Q: The target is a DOMON-like domain-containing protein from Sphingomonadales: MELIPHPAFPPRAIEEIDVEAALARGPSVLRWRVTGGSLAEMPAAPPVRTDGLWQTTCFELFVKLAGGAGYFEFNFAQSGAWAAYGLDGYRSGMAKVALDAPVIESLADGIRVSVDLGGLPAGAWQVGLSAVIEEADGTKSYWALAHGDGQPDFHAPASFALTL

The starting nanobody, numbered sequentially along its chain, is: DVQLVESGGGLVQAGGSLRLSCAASGFTVSSDNMYWGRQAPGKGREWVSGINGKTGLTAYASSVKGRFTISRDNAKNTLYLQMNNLKPEDTALYYCARIVFDPSLDEFLDYWGQGTQVTVSS

Predicted structure:
């Protein structure tokens, strides 16, 4: 699946971001691959829960039950840091949710993530896949399956463009 | 006191050209990410073109790429959209917008002008 850069935040040299996802209510694997350009270097860090990861290069998964108002947000960094949140509605009621620490492999061109989503509710899922990218020169770009009609916003309903 | 005022719209025949202006006040056009959007009657808003304030990089919707050019004049604090080879499907209300990061909400917000009407007759 190809991600689309938000047109108000043009990339400097990144040409393409592809994501492969094997998602289940249980063990899941995701792979983001970034083609072109150079990512800003990220210091090594312990693989612990960390807030604010989207302020630099960060790969994101959103999961919503079809017909529901609430959803889950997962953030993965090349450093091994991660976050998991539940929301009651559009950007509302945000709280940390329990998640076994995902295994994040930093690759030359992105990341591979192994994560257990067995704690999420059963049903039909609508999924958002996105990336915040910071290039070596500091240029930031915002990539998603689909964007809404305004500013970058991965929480927008339009961004949940993959139905499982 | 932030304002965005669009002008330069009008009625034009297919194949013609228009240049839209967005006069900004209360902020500097070179400091923020800005874009042109449009809304046709009975349709949702659509992306047209964007410009990164810090880097000057530009992007275009596929439907306008090669026909439209976004630019700015920092001395006049004005954003422009040059529209060439206009088509009837370009008929819409065109608006400029400013994107601002709000650290208290930890999210981006956009602020729009009232827009200027462009009508392309066949």
């Amino acid at each position: 699946m190809e991600l689309i850069p938000h047109p108000a935040f043009p990339p400097r040299a990144i040409e393409e971001i592809d994501v492969e996802a094997a998602l289940a209510r249980g063990p899941s694997v995701l792979r983001w691959r970034v083609t072109g350009g150079s990512l800003a270097e990220m210091p090594a860090a312990p693989p612990v829960r960390t807030d604010g990861l989207w302020q630099t290069t960060c790969f994101e998964l959103f999961v919503k039950l079809a017909g529901g108002a609430g959803y889950f947000e997962f953030n993965f960094a090349q450093s091994g840091a991660w976050a998991a949140y539940g929301l009651d509605g559009y950007r509302s009621g945000m709280a940390k949710v329990a998640l076994d620490a995902p295994v994040i492999e930093s690759l030359a061109d992105g990341i591979r993530v192994s994560v257990d989503l067995g704690g999420l509710p059963a049903g039909a899922w609508q999924v958002g896949l996105s990336a915040v990218i910071e290039e070596a020169d500091g240029t930031k770009s915002y990539w998603a399956l689909a964007h809404g009609d305004g500013q970058p916003d991965f929480h927008a309903p339009a961004s949940f463009a993959l139905t499982l | 006191d932030v304002q965005l005022v669009e002008s330069g719209g009008g009625l034009v025949q297919a194949g013609g050209s228009l240049r839209l202006s967005c006069a900004a006040s209360g902020f500097t056009v070179s400091s923020d990410n800005m874009y042109w959007g449009r809304q046709a009657p009975g349709k949702g808003r659509e992306w047209v073109s964007g410009i990164n304030g810090k880097t000057g990089l530009t992007a275009y919707a596929s439907s306008v790429k090669g026909r439209f050019t976004i630019s700015r004049d920092n001395a006049k604090n004005t954003l422009y959209l040059q529209m060439n080879n206009l088509k009837p499907e370009d008929t819409a209300l065109y608006y400029c917008a400013r994107i601002v990061f709000d650290p208290s909400l930890d999210e981006f917000l956009d602020y729009w002008g009232q827009g200027t009407q462009v009508t392309v007759s066949s």

A: All structures and outcomes here are computed rather than measured, with binding changes reflecting how a model rates each variant's interface.

Q: What happens with N52->V and L57->V in the binder's CDR2?

A: Predicted binding is much weaker. Beforehand, N52 grazes target A8 and P10, while L57 rests against target P10 and R12. With both valines, the binder has no reliable placement. Lost polarity at 52 or shorter reach at 57 could be responsible.

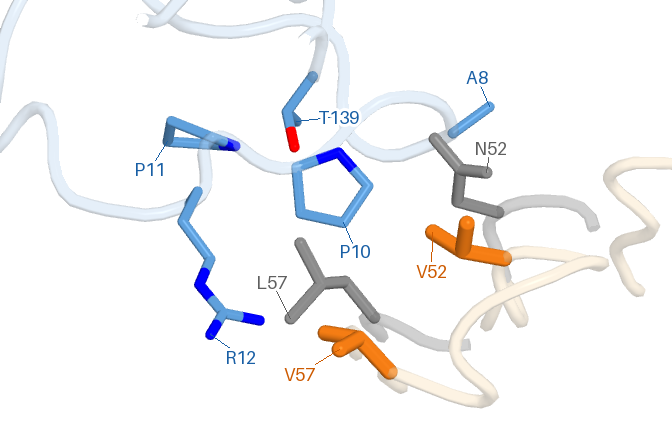
N52->V and L57->V are shown near target A8, P10 and R12, with old side chains gray, new ones orange and target residues blue. Throughout, dashed lines are the polar contacts of just the one model drawn; only those that persist from model to model count as bonds in the text.

Q: And N52->D alone?

A: This mutation is expected to help, and it enters the baseline. Aspartate keeps asparagine's shape while adding a negative charge. It makes the same glancing contact with target A8 and P10, so the contacts do not explain the gain.

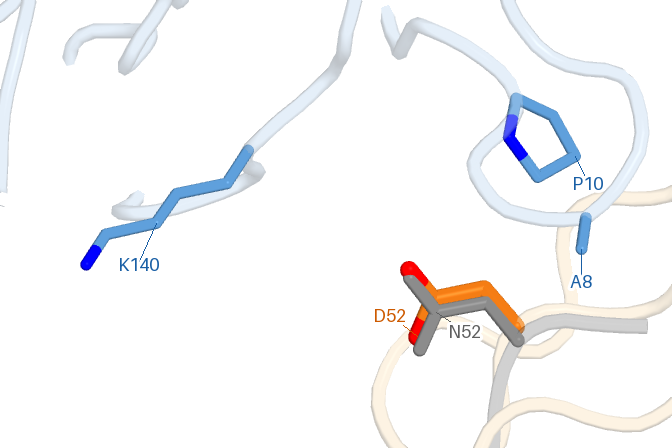
N52->D is shown with target A8, P10 and K140.

Q: What does N33->M do in CDR1?

A: The modelled interaction gets much weaker. Binder N33 hydrogen-bonds to the backbone of target A8 and lies against F9. Methionine is longer and lacks the amide, which may be why no convincing complex emerges.

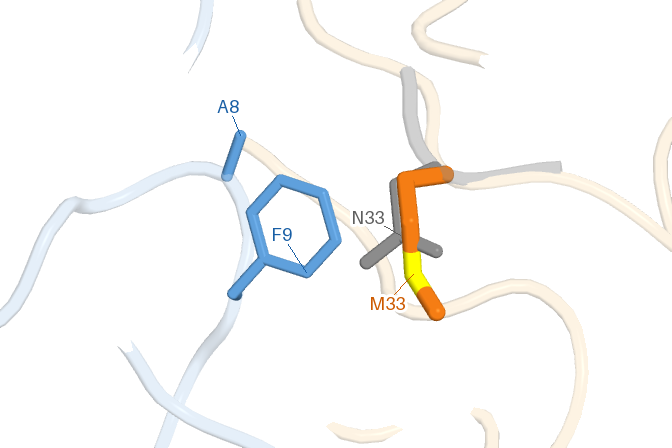
N33->M is shown beside target A8 and F9.

Q: How about N33->W?

A: It is expected to hurt badly. An aromatic ring might seem a good partner for target F9, but the binding geometry becomes uncertain. Tryptophan probably cannot reproduce the compact amide's bond to target A8.

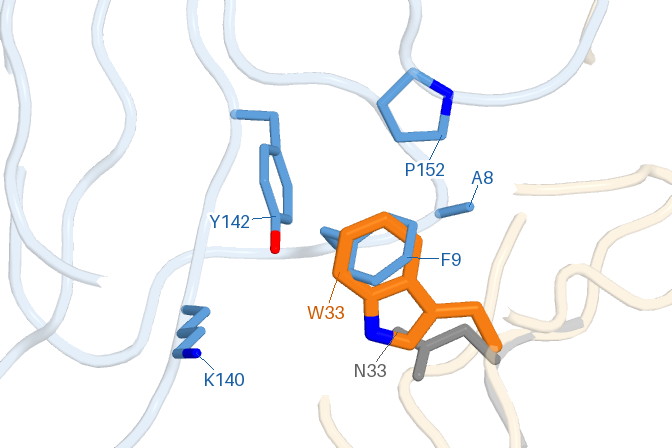
N33->W is overlaid on the earlier design's pose, near target A8, F9 and Y142.

Q: What about I51->F in CDR2?

A: This design is superior by the score and becomes the baseline. Binder I51 only brushes target A8, and phenylalanine brushes both P7 and A8. Such faint contacts explain little, though the larger side chain might alter packing within the nanobody.

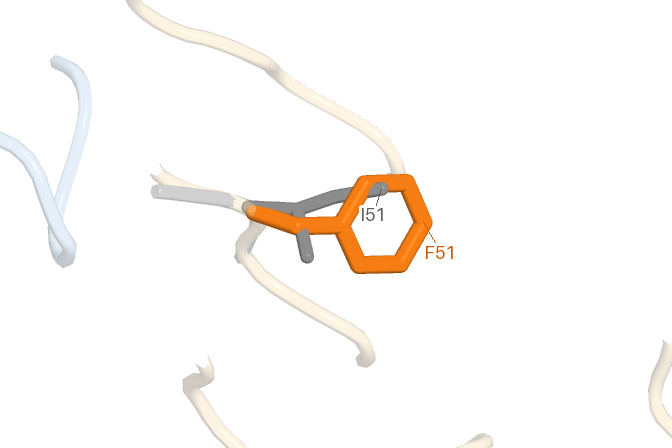
I51->F is shown with no target residue close enough to draw.

Q: How does N33->D fare?

A: Predicted binding is far weaker, and the binder cannot be placed with confidence. Aspartate is about asparagine's size, but its charged side chain cannot donate a hydrogen bond. That suggests binder N33 acts as a donor to the backbone carbonyl of target A8.

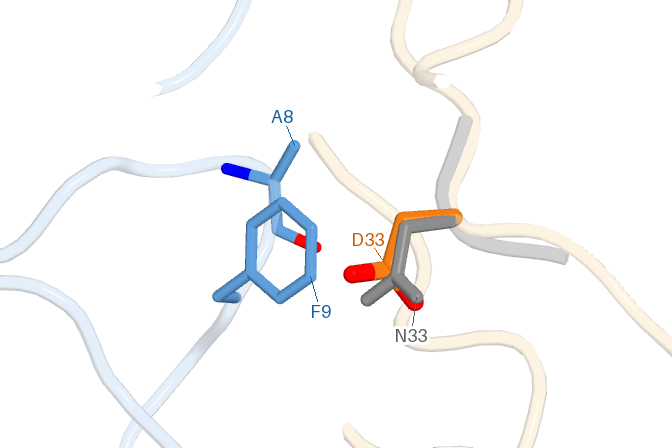
N33->D is overlaid on the earlier design's pose, beside target A8 and F9.

Q: What if A59->I in CDR2 comes with D110->S in CDR3?

A: The modelled interaction gets stronger, and both mutations carry forward. Isoleucine keeps alanine's contacts with target P7 and P10 and also reaches P5, a sensible match for nonpolar proline rings. Where binder D110 leans on target Q151, serine hydrogen-bonds to it and touches target G150.

Elsewhere, binder Y35 gains packing against target H6 and P7, and binder N33 against target A8, while contacts such as binder E107 with target R91 drop away. Neither mutation can be credited separately.

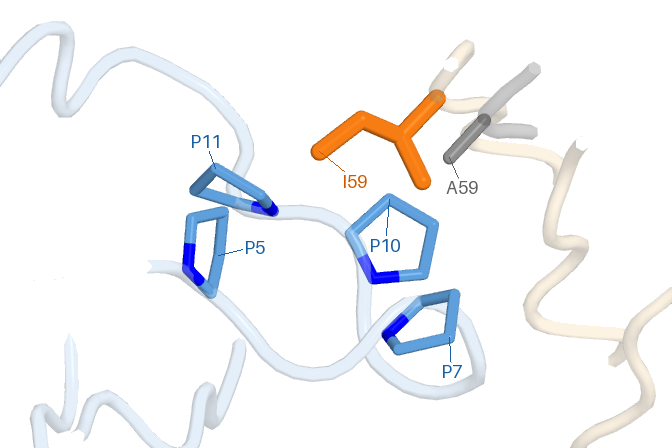
A59->I is shown with target P5, P7, P10 and P11.

Q: What does G50->A do in CDR2?

A: The design is expected to be a much weaker binder. G50 sits at the edge of contact with target P7 and P10, and adding just a methyl group leaves no dependable pose. Space may be tight, or the binder's backbone may need glycine's flexibility.

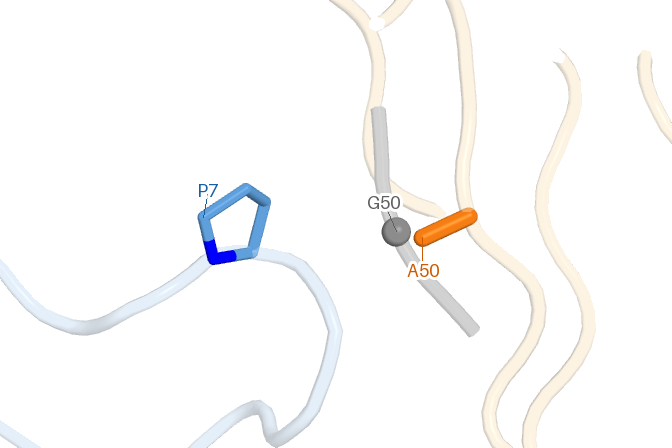
G50->A is shown beside target P7.

Q: And I99->S with F108->M in CDR3?

A: Together they are expected to hurt greatly. Binder I99 lies against target A8, F9, G150 and Q151. Binder F108 nestles among target F9, Y142, Q151 and P152, with its backbone hydrogen-bonded to Q151. The mutant has no trustworthy placement, plausibly because it gives up both nonpolar bulk and an aromatic ring at this patch.

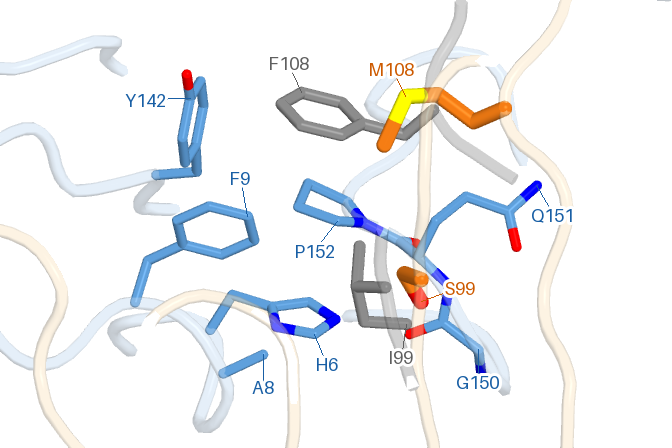
I99->S and F108->M are overlaid on the earlier design's pose, near target F9, Y142, Q151 and P152.

Q: What comes of N33->T?

A: It is far inferior by the score, with no settled pose. Threonine can donate a hydrogen bond, but it is shorter and branched, so it may miss the backbone of target A8 and fit poorly against F9.

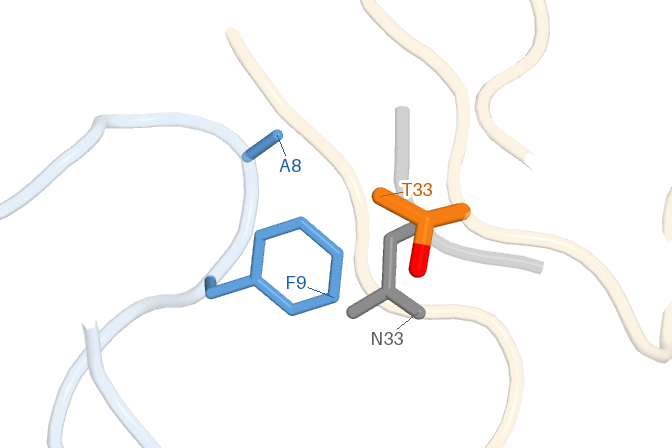
N33->T is shown with target A8 and F9.

Q: How about Y35->V in CDR1 with L57->Q in CDR2?

A: Predicted binding is much weaker. Binder Y35 contacts target H6, P7 and G150 and hydrogen-bonds to the G150 backbone, whereas valine meets only P7 and A8. Glutamine at 57 keeps leucine's contacts with target P10 and R12. Other contacts shift too, with binder I99 and S110 both losing target G150. Losing tyrosine's reach and hydroxyl seems the likelier cause, though the pair leaves that unproven.

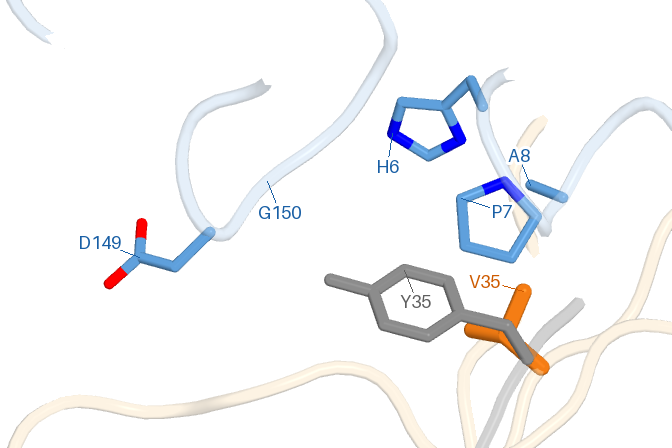
Y35->V is shown near target H6, P7, A8 and G150.

Q: What happens with G50->M?

A: The modelled interaction gets far weaker. With a long side chain replacing the glycine near target P7 and P10, the binder's position is unresolved. As with alanine, crowding or backbone strain is a plausible cause.

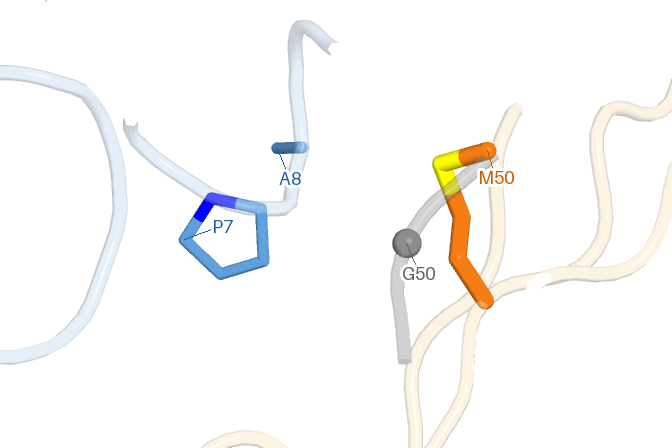
G50->M is shown beside target P7 and A8.

Q: And F101->I in CDR3?

A: Predicted binding is essentially unchanged, so the baseline keeps F101. Its ring rests on target W54, while isoleucine makes no consistent contact with the target. That interaction therefore seems to contribute little.

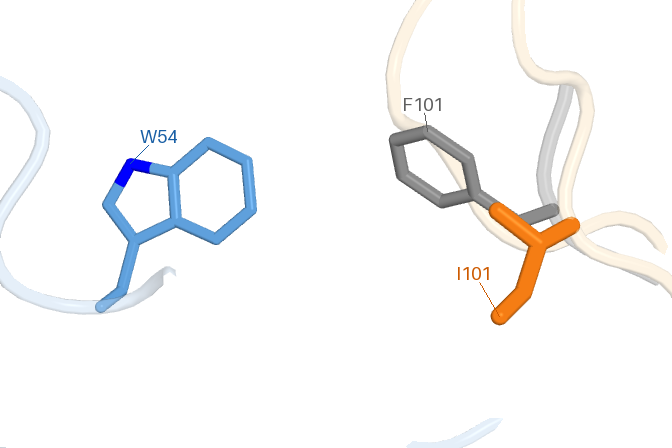
F101->I is shown with target W54.

Q: What does N33->F do?

A: This design is expected to be a far weaker binder. Asparagine's hold on target A8 and F9 gives way to an uncertain pose. Phenylalanine adds bulk and has no side-chain donor, consistent with a need for a precisely placed amide.

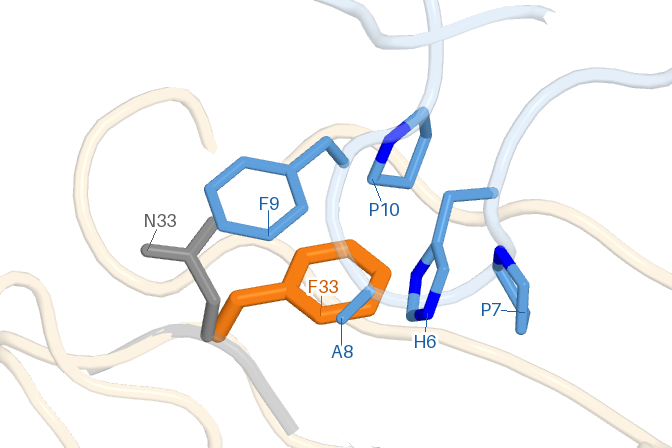
N33->F is overlaid on the earlier design's pose, near target H6 through P10.

Q: How does N33->A fare with F108->P?

A: The pair is expected to hurt severely, and no credible complex is predicted. Alanine removes the amide that bonds to target A8. Proline removes the aromatic ring lying against target F9 and Y142, and it constrains the backbone that bonds to target Q151. Either change could be damaging.

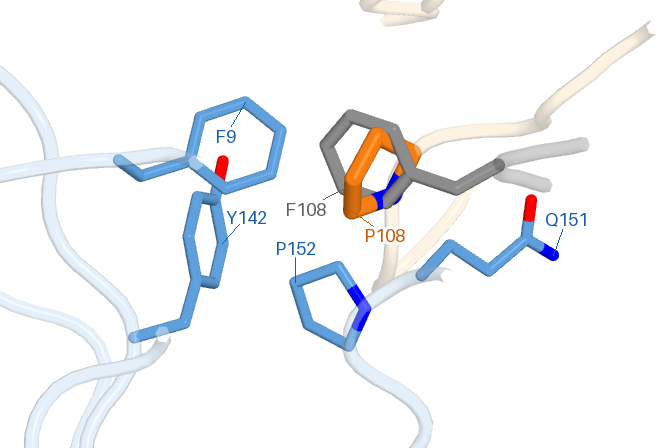
F108->P is shown among target F9, Y142, Q151 and P152.

Q: What about F108->W with S110->Y?

A: By the score, this design is greatly inferior. Tryptophan still touches target F9 and Q151 but loses Y142, P152 and the backbone hydrogen bond. Tyrosine lies against target D149 and G150 without serine's bond to Q151. The added bulk of either residue may unseat CDR3.

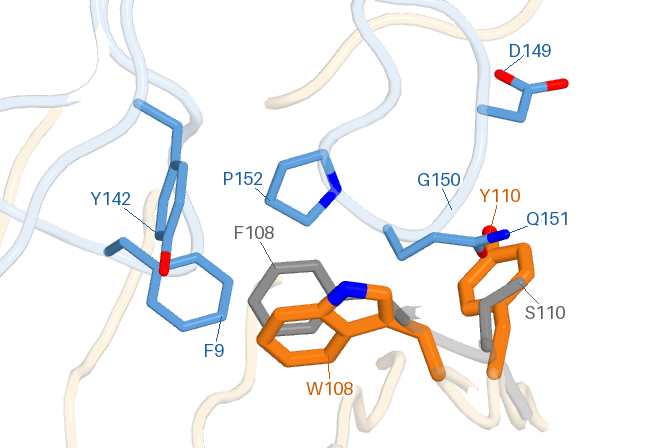
F108->W and S110->Y are shown with target F9, Y142 and D149 through P152.

Q: And T55->S with I59->A in CDR2?

A: Predicted binding is weaker. Either residue at 55 only skims target R12 and T139, while alanine at 59 keeps target P7 and P10 but loses P5. Binder Y35 also loses its packing against target H6 and P7 and its bond to G150, although binder E107 regains a salt bridge to target R91. This suggests a supporting role for I59, without isolating it.

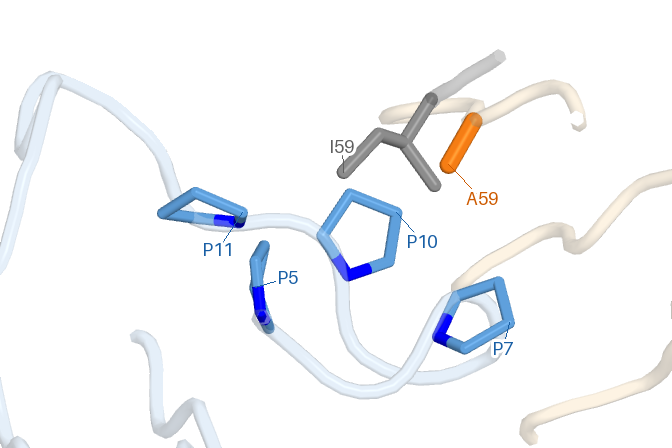
I59->A is shown with target P5, P7, P10 and P11.

Q: Which design is best overall?

A: The one carrying I51->F, N52->D, A59->I and D110->S is expected to be a much stronger binder than the start, and its interface is predicted with confidence: DVQLVESGGGLVQAGGSLRLSCAASGFTVSSDNMYWGRQAPGKGREWVSGFDGKTGLTIYASSVKGRFTISRDNAKNTLYLQMNNLKPEDTALYYCARIVFDPSLDEFLSYWGQGTQVTVSS

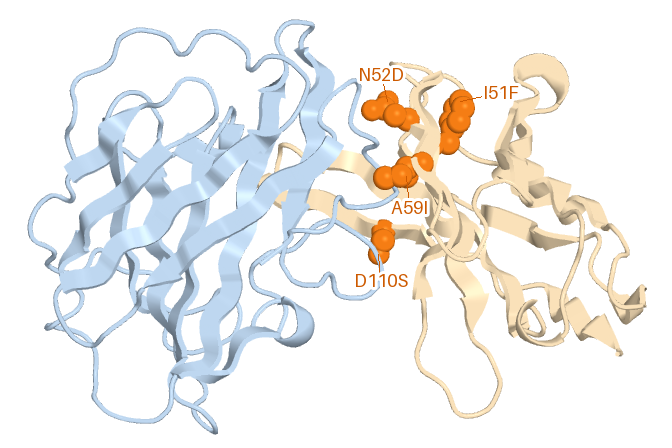
The final complex is shown with the target pale blue, the binder pale orange and side chains that differ from the start as orange spheres.

Q: What does this target want from a binder?

A: The predictions favor gripping two target loops, the proline-rich P5 to R12 and D149 to P152, through nonpolar packing and well-placed hydrogen bonds. The clearest preferences on the binder are asparagine at 33, bonded to the backbone of target A8, and glycine at 50. Binder F51 and D52 are each expected to help, for reasons the contacts leave open.

Paired mutations give less certain support for tyrosine at 35 bridging both loops, nonpolar L57 and I59 along the prolines, I99 and F108 around target F9, and a small polar residue at 110 bonding to target Q151. Binder position 101 appears more tolerant.

The predictions argue against replacing binder N33, even with similar polar residues, or adding a side chain at 50. They also disfavor combinations that trim the packing residues or enlarge binder positions 108 and 110.